Minibinder design against a PD(D/E)XK endonuclease domain-containing protein

The target is a PD(D/E)XK endonuclease domain-containing protein, with this sequence: MSSSRGPVSSKRAGEDAEAAVLEAVDGLAYVPDDETEHVDARVESLVEPSSTLPFVGICLLESETPVEIKSSIPRLASGQRGRFYLRREQHELLRDGGGSYLFAVYEPRPGREPVAMKIVPATIVDGAVTSWRSGGTDRPACAQVSWSRIFDPSEVEP

The binder is a minibinder of 74 residues, and its starting sequence is: MRYNVFIFSLNGKLAVVTQEVDPESGSILGADQRQVPLEGAEEEVRRILEEQRERIPPELRERLERELDEFFAR

The two are predicted to dock like this:
């Protein structure tokens, strides 16, 4: 994803949602982002469902599992469902390292309340990506994945 | 050995995924991925995980049983 591609508010909201997840999910530890890091977090102790968070399904992740956090809003201004942005190289490293995504859908207003959260192994996410858009030499390929490819609509929408 | 368990709905079915991962290299040393129809899912999910009982760490087995009970009790 280019550094200036999305709307400024969408990129900032995604970073705020990531921070909220890291604060709320016991067992996840932040991995400082520098030029060589490819994940947002690693499991520090067992990660499992929490009754205080809207996790869908069951996940039990043991220590050292790399976790990438992706967030989306339920609906864009256009009325279309929100999307997760994945970079191909990052995805491949996560998949090959036994890692998982934590996908979160958050209400944009008020208060950015979490609506649904799901932890999905990166190996499963391959089936949710329909195509990787070629970015040219200086930009890695990326994909937009509608949250409806990860969540059933009833898990996110009333 | 790192052992991860995932159970979630996907495309109208219930996915059941287990992974054994080498913590040193991150290589997936063993994996099982199945999709189960939502009708009658509890029995099939428990059967799948029972096939793997000896590979699942005892502490994780106990937590998994609690999570399954809550998930299917609805």

Every structure and every binding outcome below comes from computation; none was measured in the laboratory.

Trial 1. The mutations are Ile7Lys and Ile28Met. Ile7 sits in the binder's first strand, where its backbone hydrogen-bonds to the backbone of the target's Ile58 and its side chain packs against that same residue. Ile28, in a loop, packs on the target's Gly98. Assessed together, the two mutations give a binder predicted to fall far below the running best, so the starting design stays in place. Lys7 keeps both contacts with Ile58. Met28 still packs on Gly98, and adds Thr123 and a backbone hydrogen bond to Asp96. The contact count therefore does not explain the drop; a likely reason is that lysine sets a charge against a nonpolar isoleucine.

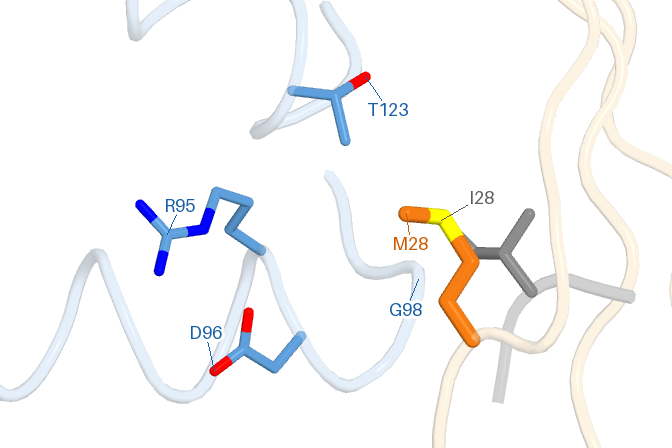
Ile28Met in the binder, with the old side chain in gray, the new one in orange and the target's Arg95, Asp96, Gly98 and Thr123 in blue. These views use one predicted model apiece and draw its polar contacts as dashes; some don't hold up in repeat predictions, and the text doesn't count them.

Trial 2. The mutations are Ile7Val and Ser9Arg, both in the first strand. Ile7 has the Ile58 contacts just described. Ser9 makes a backbone hydrogen bond to the target's Lys118 and further hydrogen bonds to its Asp152 and Glu155. Benchmarked against the running best, the double variant ranks higher for predicted binding, and it becomes the new running best. Val7 repeats the contacts of Ile7. Arg9 keeps the backbone bond to Lys118, packs on Asp152 and Glu155, and forms a salt bridge with Asp152. The gain may come from placing a positive charge beside two acidic residues, though the trial does not separate the two mutations.

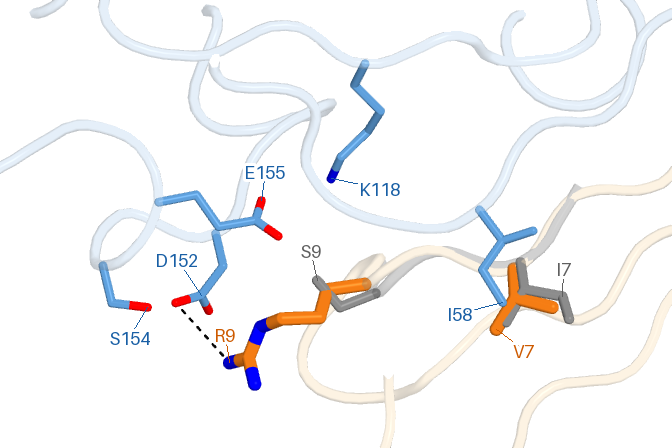
Ser9Arg and Ile7Val in the binder, with the target's Ile58, Lys118, Asp152, Ser154 and Glu155.

Trial 3. The mutations are Gln33Glu, Glu59Arg and Arg63Ala. Gln33, in the third strand, packs on the target's Ile124. Glu59 and Arg63 lie on the second helix: Glu59 has no lasting contact with the target, while Arg63 packs on the target's Leu46, Glu48 and Leu60 and forms a salt bridge with Glu48. Against the target, this trio makes for a better binder, according to the prediction, and it is carried forward. Glu33 still packs on Ile124. Arg59 now forms a salt bridge with the target's Glu62, whereas Ala63 keeps only Leu60. The new pairing of opposite charges at Arg59 perhaps makes up for the one lost at position 63.

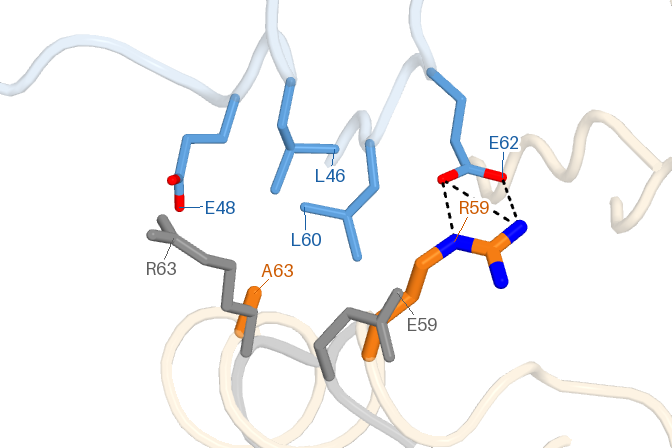
Arg63Ala and Glu59Arg in the binder, with the target's Leu46, Glu48, Leu60 and Glu62.

Trial 4. The mutations are Tyr3Phe, Phe6Tyr and Leu60Met. Tyr3, in the first strand, touches the target through a backbone hydrogen bond to Glu62. Phe6, in the same strand, packs on the target's Leu61, Ile119 and Pro121. The binder's Leu60, on the second helix, packs on the target's Leu46 and Glu62. In the presence of all three, predicted binding to the target appears about unchanged, and the running best stays as it was. Phe3 keeps the backbone bond. Tyr6 packs more widely, adding Ser100 and Val120, and hydrogen-bonds to Ser100. Met60 trades Leu46 for the target's Leu60. Tyrosine probably suits this spot because it is both aromatic and polar, but the contacts do not say why no overall gain follows.

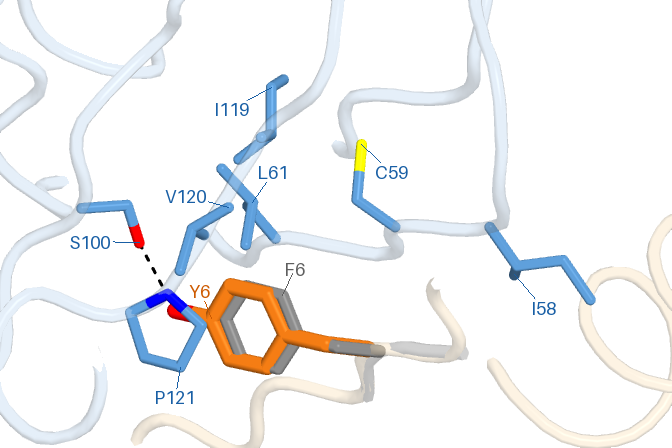
Phe6Tyr in the binder, with the target's Ile58, Cys59, Leu61, Ser100, Ile119, Val120 and Pro121.

Trial 5. The mutations are Ile28Val, Leu60Val and Glu67Lys. Ile28 now has only slight contact with the target's Gly98 and Thr123. Leu60 packs on Leu46 and Glu62. Glu67, on the second helix, packs on the target's Pro49 and Ile58 but lies near Glu48, which carries the same charge. If these mutations were made, binding to the target would probably be compromised, so they are dropped. Val28 grazes Gly98 alone. Val60 loses Leu46 and gains the target's Leu60. Lys67 packs on Glu48 and Ile58 and hydrogen-bonds to the backbone of Pro49, which looks favorable on paper. Valine's smaller size at positions 28 and 60 may be part of the cost.

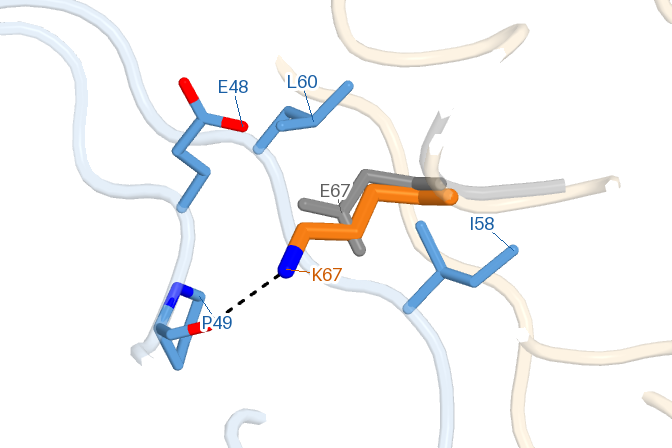
Glu67Lys in the binder, with the target's Glu48, Pro49, Ile58 and Leu60.

Trial 6. The mutations are Tyr3Phe, Val7Ile and Arg59His. Tyr3 offers its backbone bond to Glu62, Val7 pairs with and packs on Ile58, and Arg59 holds its salt bridge with Glu62. The triple variant binds the target about equally, probably, and the running best does not change. Phe3 and Ile7 reproduce the earlier contacts. His59 replaces the salt bridge with a hydrogen bond to Glu62. Valine and isoleucine are both nonpolar and close in size, which would explain why position 7 seems to accept either.

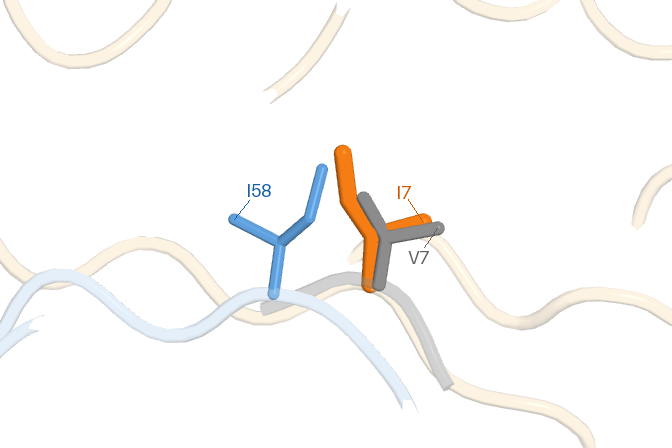
Val7Ile in the binder, with the target's Ile58.

Trial 7. The mutations are Asn4Asp, Phe6Glu and Arg9Pro, all in the first strand. Asn4 packs on the target's Leu61 and hydrogen-bonds to the backbone of Glu62. Phe6 packs on Leu61, Ile119 and Pro121. Arg9 has its salt bridge with Asp152, a hydrogen bond to Ser154 and a backbone bond to Lys118. Assessed as a set, the mutations are predicted to perform much like the running best, which is kept. Asp4 retains its contacts and adds packing and a hydrogen bond at Thr65. Glu6 keeps the three packing contacts, adds Cys59, and hydrogen-bonds to Ser100. Pro9 retains the Lys118 bond but loses the acidic partners. New polar contacts at positions 4 and 6 may offset that loss.

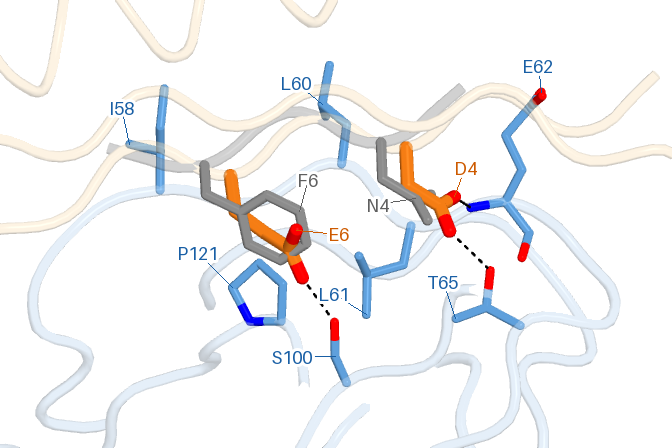
Phe6Glu and Asn4Asp in the binder, with the target's Ile58, Leu60, Leu61, Glu62, Thr65, Ser100 and Pro121.

Trial 8. The mutations are Arg2Met, Tyr3Trp and Asn4Pro, three neighbors at the start of the first strand. Arg2 packs on the target's Glu62 and Thr65 and hydrogen-bonds to the backbones of Glu64 and Gly97. Tyr3 and Asn4 make the contacts with Glu62 and Leu61 already described. Benchmarked against the running best, this variant ranks far lower for predicted binding, and it is set aside. The model does not settle on a trustworthy placement for it, so no new contacts can be read. One plausible factor is that methionine, uncharged and nonpolar, cannot replace arginine's hydrogen bonds.

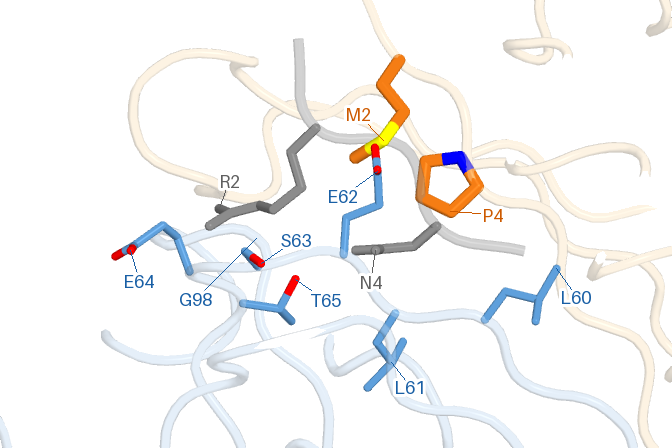
Arg2Met and Asn4Pro, with the variant laid onto the earlier design's pose, beside the target's Leu60, Leu61, Glu62, Ser63, Glu64, Thr65 and Gly98.

Trial 9. The mutations are Tyr3Phe, Phe6Tyr and Pro23Thr. The first two also appear in trial 4, and their old contacts are the same here. Pro23 lies in a loop and has no lasting contact with the target. Against the target, the combination makes for a better binder, by prediction, and it becomes the new running best. Phe3 keeps its backbone bond, and Tyr6 again reaches Ser100 and Val120 and hydrogen-bonds to Ser100. Thr23 touches nothing on the target. Tyr6's added polar contact may help, but trial 4 has it too without a gain. That trial also carries Leu60Met and lacks Pro23Thr, and the contacts do not show which difference matters.

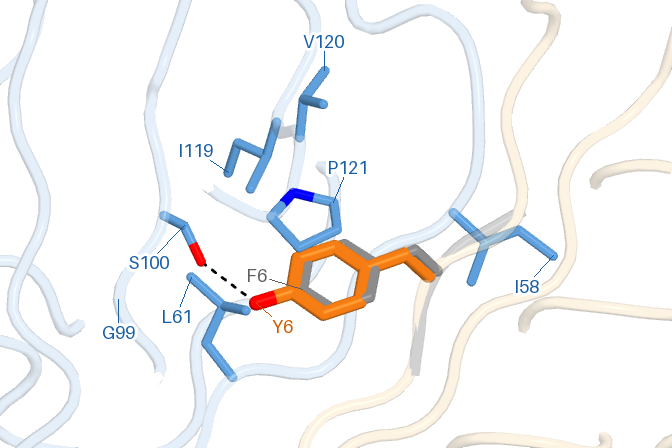
Phe6Tyr in the binder, with the target's Ile58, Leu61, Gly99, Ser100, Ile119, Val120 and Pro121.

Trial 10. The mutations are Arg2Ser, Leu60Ala and Leu68Ile. Arg2 now packs on the target's Glu64 and Thr65 and hydrogen-bonds to Thr65 and to the backbone of Gly97. Leu60 packs on Leu46 and Glu62, and Leu68, on the second helix, packs on Ile58. In the presence of these mutations, predicted binding appears diminished, and the running best holds. Ser2 is left with one hydrogen bond, to the backbone of Ser63. Ala60 has little more than a glancing touch on the target's Leu60, while Ile68 still packs on Ile58. The likely cost is size: serine and alanine are too small to cover what arginine and leucine cover.

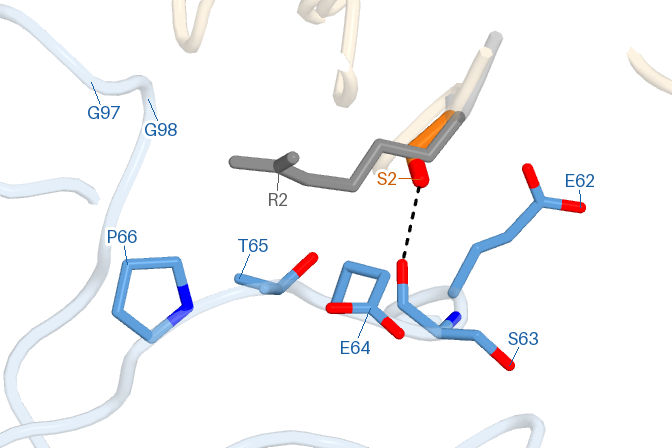
Arg2Ser in the binder, with the target's Glu62, Ser63, Glu64, Thr65, Pro66, Gly97 and Gly98.

Trial 11. The mutations are Val7Met, Glu33Asn and Phe71His. Val7 has its usual contacts with Ile58, Glu33 packs on Ile124, and Phe71, near the end of the second helix, packs on the target's Gly57 and Ile58. If these mutations were made, binding would probably be left about where it was, and the running best is retained. Met7 keeps both Ile58 contacts. Asn33 has only a weak hold on Ile124, and His71 keeps Ile58 but loses Gly57. Methionine is nonpolar like valine, which may be why position 7 tolerates it.

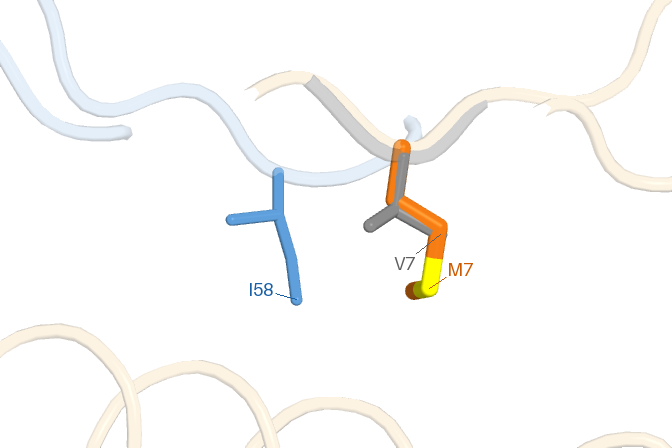
Val7Met in the binder, with the target's Ile58.

Trial 12. The mutations are Phe3Tyr, Phe8Leu and Ala63Arg. Phe3 has the backbone bond to Glu62. Phe8, in the first strand, packs on the target's Lys118, Val120, Pro121 and Ile124. Ala63 packs on Leu60. The triple variant binds the target worse, probably, and is not carried forward. Tyr3 keeps the backbone bond. Leu8 loses Pro121 and Ile124. Arg63 regains Leu46 and the salt bridge with Glu48, but the binder's Arg66 loses its own salt bridge with Glu48, and Arg9 loses the one with Asp152. Leucine, smaller than phenylalanine and not aromatic, probably covers too little of the nonpolar patch.

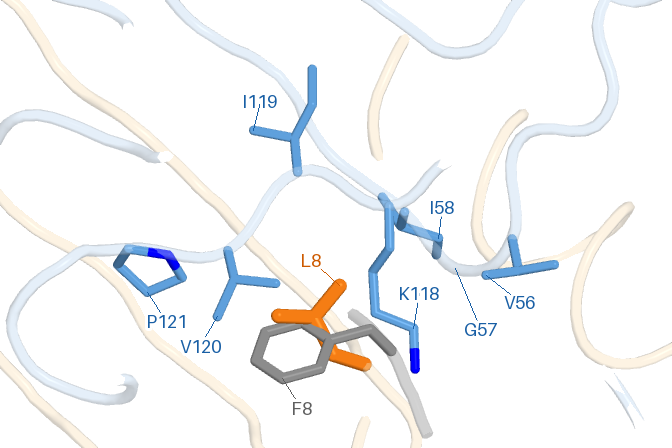
Phe8Leu in the binder, with the target's Val56, Gly57, Ile58, Lys118, Ile119, Val120 and Pro121.

Trial 13. The mutations are Asn4His, Val5Ser and Leu10Arg, all in the first strand. Asn4 packs on Leu61 and hydrogen-bonds to Thr65 and to the backbone of Glu62. Val5 pairs backbone to backbone with the target's Leu60. Leu10 only brushes Ile124, Arg149 and Ile150. Assessed together, these mutations are predicted to underperform the running best by a wide margin, and they are dropped. His4 keeps Leu61 and Thr65 but loses the bond to the Glu62 backbone. Ser5 keeps its pairing, and Arg10 packs on Ile124. The lost hydrogen bond at position 4 may contribute, but it seems a small change for so large a drop.

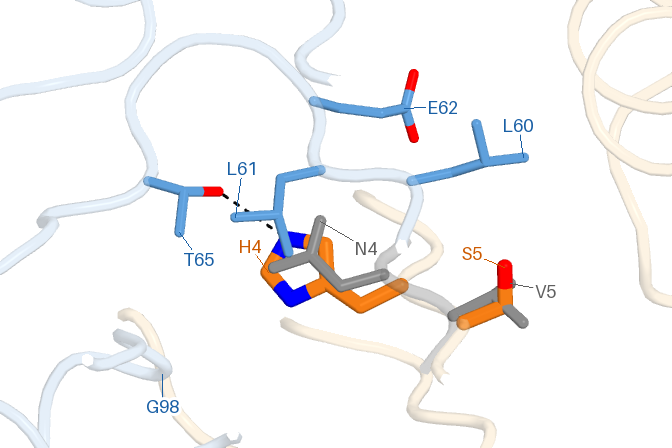
Asn4His and Val5Ser in the binder, with the target's Leu60, Leu61, Glu62, Thr65 and Gly98.

Trial 14. The mutations are Tyr6Glu, Phe8Ile and Ser25Pro. Tyr6 packs on Leu61, Ser100, Ile119, Val120 and Pro121 and hydrogen-bonds to Ser100. Phe8 has the four contacts listed in trial 12. Ser25, in a loop, has no lasting contact with the target. Benchmarked against the running best, the variant ranks much lower for predicted binding, and the running best stays. Glu6 keeps the Ser100 hydrogen bond but loses its packing on Ser100, Ile119 and Val120. Ile8 loses Val120 and Ile124, and Pro25 touches nothing. Replacing two aromatic side chains with non-aromatic ones probably uncovers the nonpolar patch.

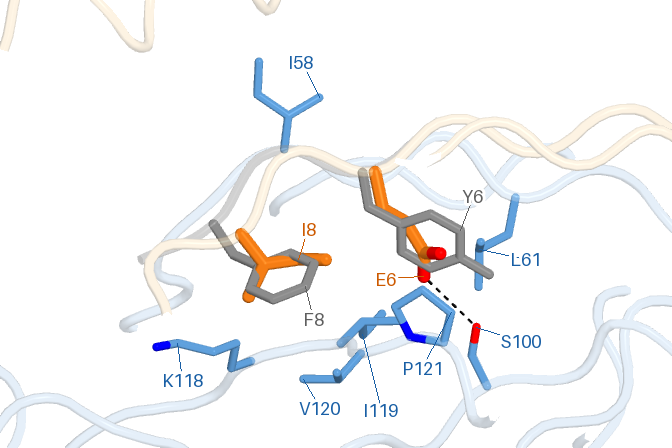
Tyr6Glu and Phe8Ile in the binder, with the target's Ile58, Leu61, Ser100, Lys118, Ile119, Val120 and Pro121.

Trial 15. The mutations are Tyr6Glu, Leu60Glu and Leu68Trp. The old residues make the contacts already given: Tyr6 on the patch around Ser100, Leu60 on Leu46 and Glu62, and Leu68 on Ile58. Against the target, this trio makes for a far worse binder, the prediction says, and it is rejected. Glu6 keeps the Ser100 hydrogen bond with less packing. Glu60 packs on Leu46, Leu60 and Glu62, but its charge matches that of Glu62. Trp68 hardly meets Ile58. Elsewhere, Arg59 loses its salt bridge with Glu62 and Phe3 its backbone bond there. Repulsion between Glu60 and Glu62 is a reasonable suspect.

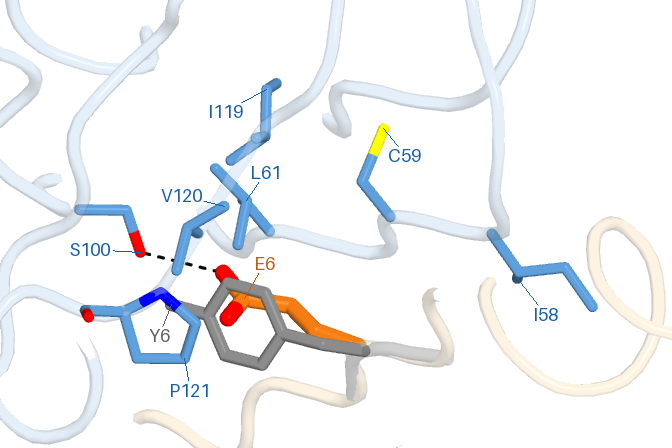
Tyr6Glu in the binder, with the target's Ile58, Cys59, Leu61, Ser100, Ile119, Val120 and Pro121.

Trial 16. The mutations are Leu60Asn and Leu68Phe, both on the second helix. Leu60 packs on Leu46 and Glu62, and Leu68 on Ile58. In the presence of the pair, predicted binding to the target appears diminished, and the running best is unchanged. Asn60 hydrogen-bonds to Glu62 but no longer packs on Leu46. Phe68 still packs on Ile58. Polar asparagine is probably a poor match for nonpolar Leu46.

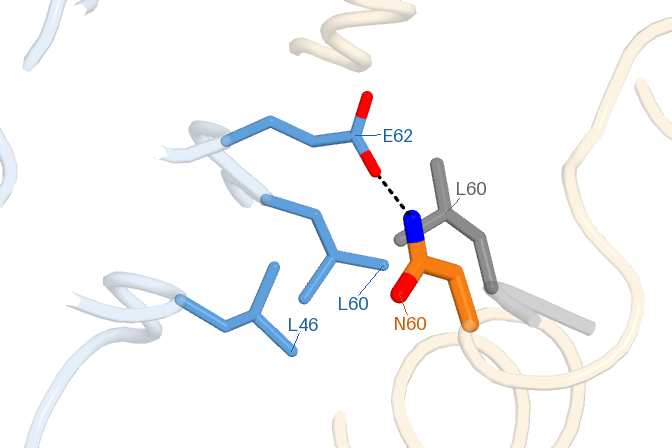
Leu60Asn in the binder, with the target's Leu46, Leu60 and Glu62.

The overall best is the design from trial 9, predicted to bind far better than the starting design. It carries Tyr3Phe, Phe6Tyr, Ile7Val, Ser9Arg, Pro23Thr, Gln33Glu, Glu59Arg and Arg63Ala. Its sequence is: MRFNVYVFRLNGKLAVVTQEVDTESGSILGADERQVPLEGAEEEVRRILEEQRERIPPRLREALERELDEFFAR

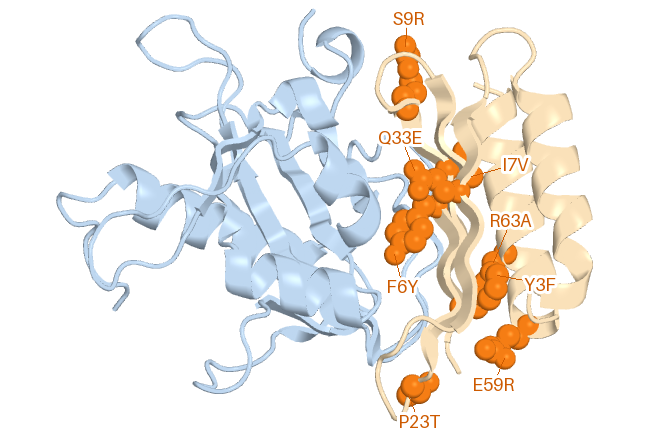
The whole final complex, with the target in pale blue, the binder in pale orange and the side chains that differ from the start as orange spheres.

What this target wants from a binder, as far as the predictions go, is a first strand that pairs with the target's strand at Ile58 and Leu60, backed by a second helix. Because every trial combines mutations, each preference here is a leaning rather than a proof.

In the strand, the predictions favor a nonpolar residue at position 7: valine, isoleucine and methionine all hold up, while lysine appears only in a far worse variant. Position 8 favors phenylalanine, since both smaller replacements come with losses. Position 6 suits an aromatic, with tyrosine adding a bond to Ser100; glutamate there is neutral in one trial and part of far worse variants in two. Position 2 favors arginine for its hydrogen bonds. Position 4 favors asparagine, with aspartate tolerated and proline and histidine best avoided. At position 9, arginine suits the acidic Asp152 and Glu155, although proline is tolerated in one combination. Position 3 works mainly through its backbone, and tyrosine or phenylalanine will serve.

On the helix, position 60 favors leucine. Methionine is neutral, but valine, alanine, asparagine and glutamate all sit in worse variants. Leucine also looks best at position 68, though isoleucine and phenylalanine keep its contact, so the reason is unclear. Arginine at position 59 can pair with Glu62, and histidine seems acceptable. Alanine at position 63 does better than arginine in both trials that compare them, always in company. The things to avoid are a charge against Ile58, a negative charge beside Glu62, and small side chains where the binder must cover Leu46 or the patch formed by Val120, Pro121 and Ile124.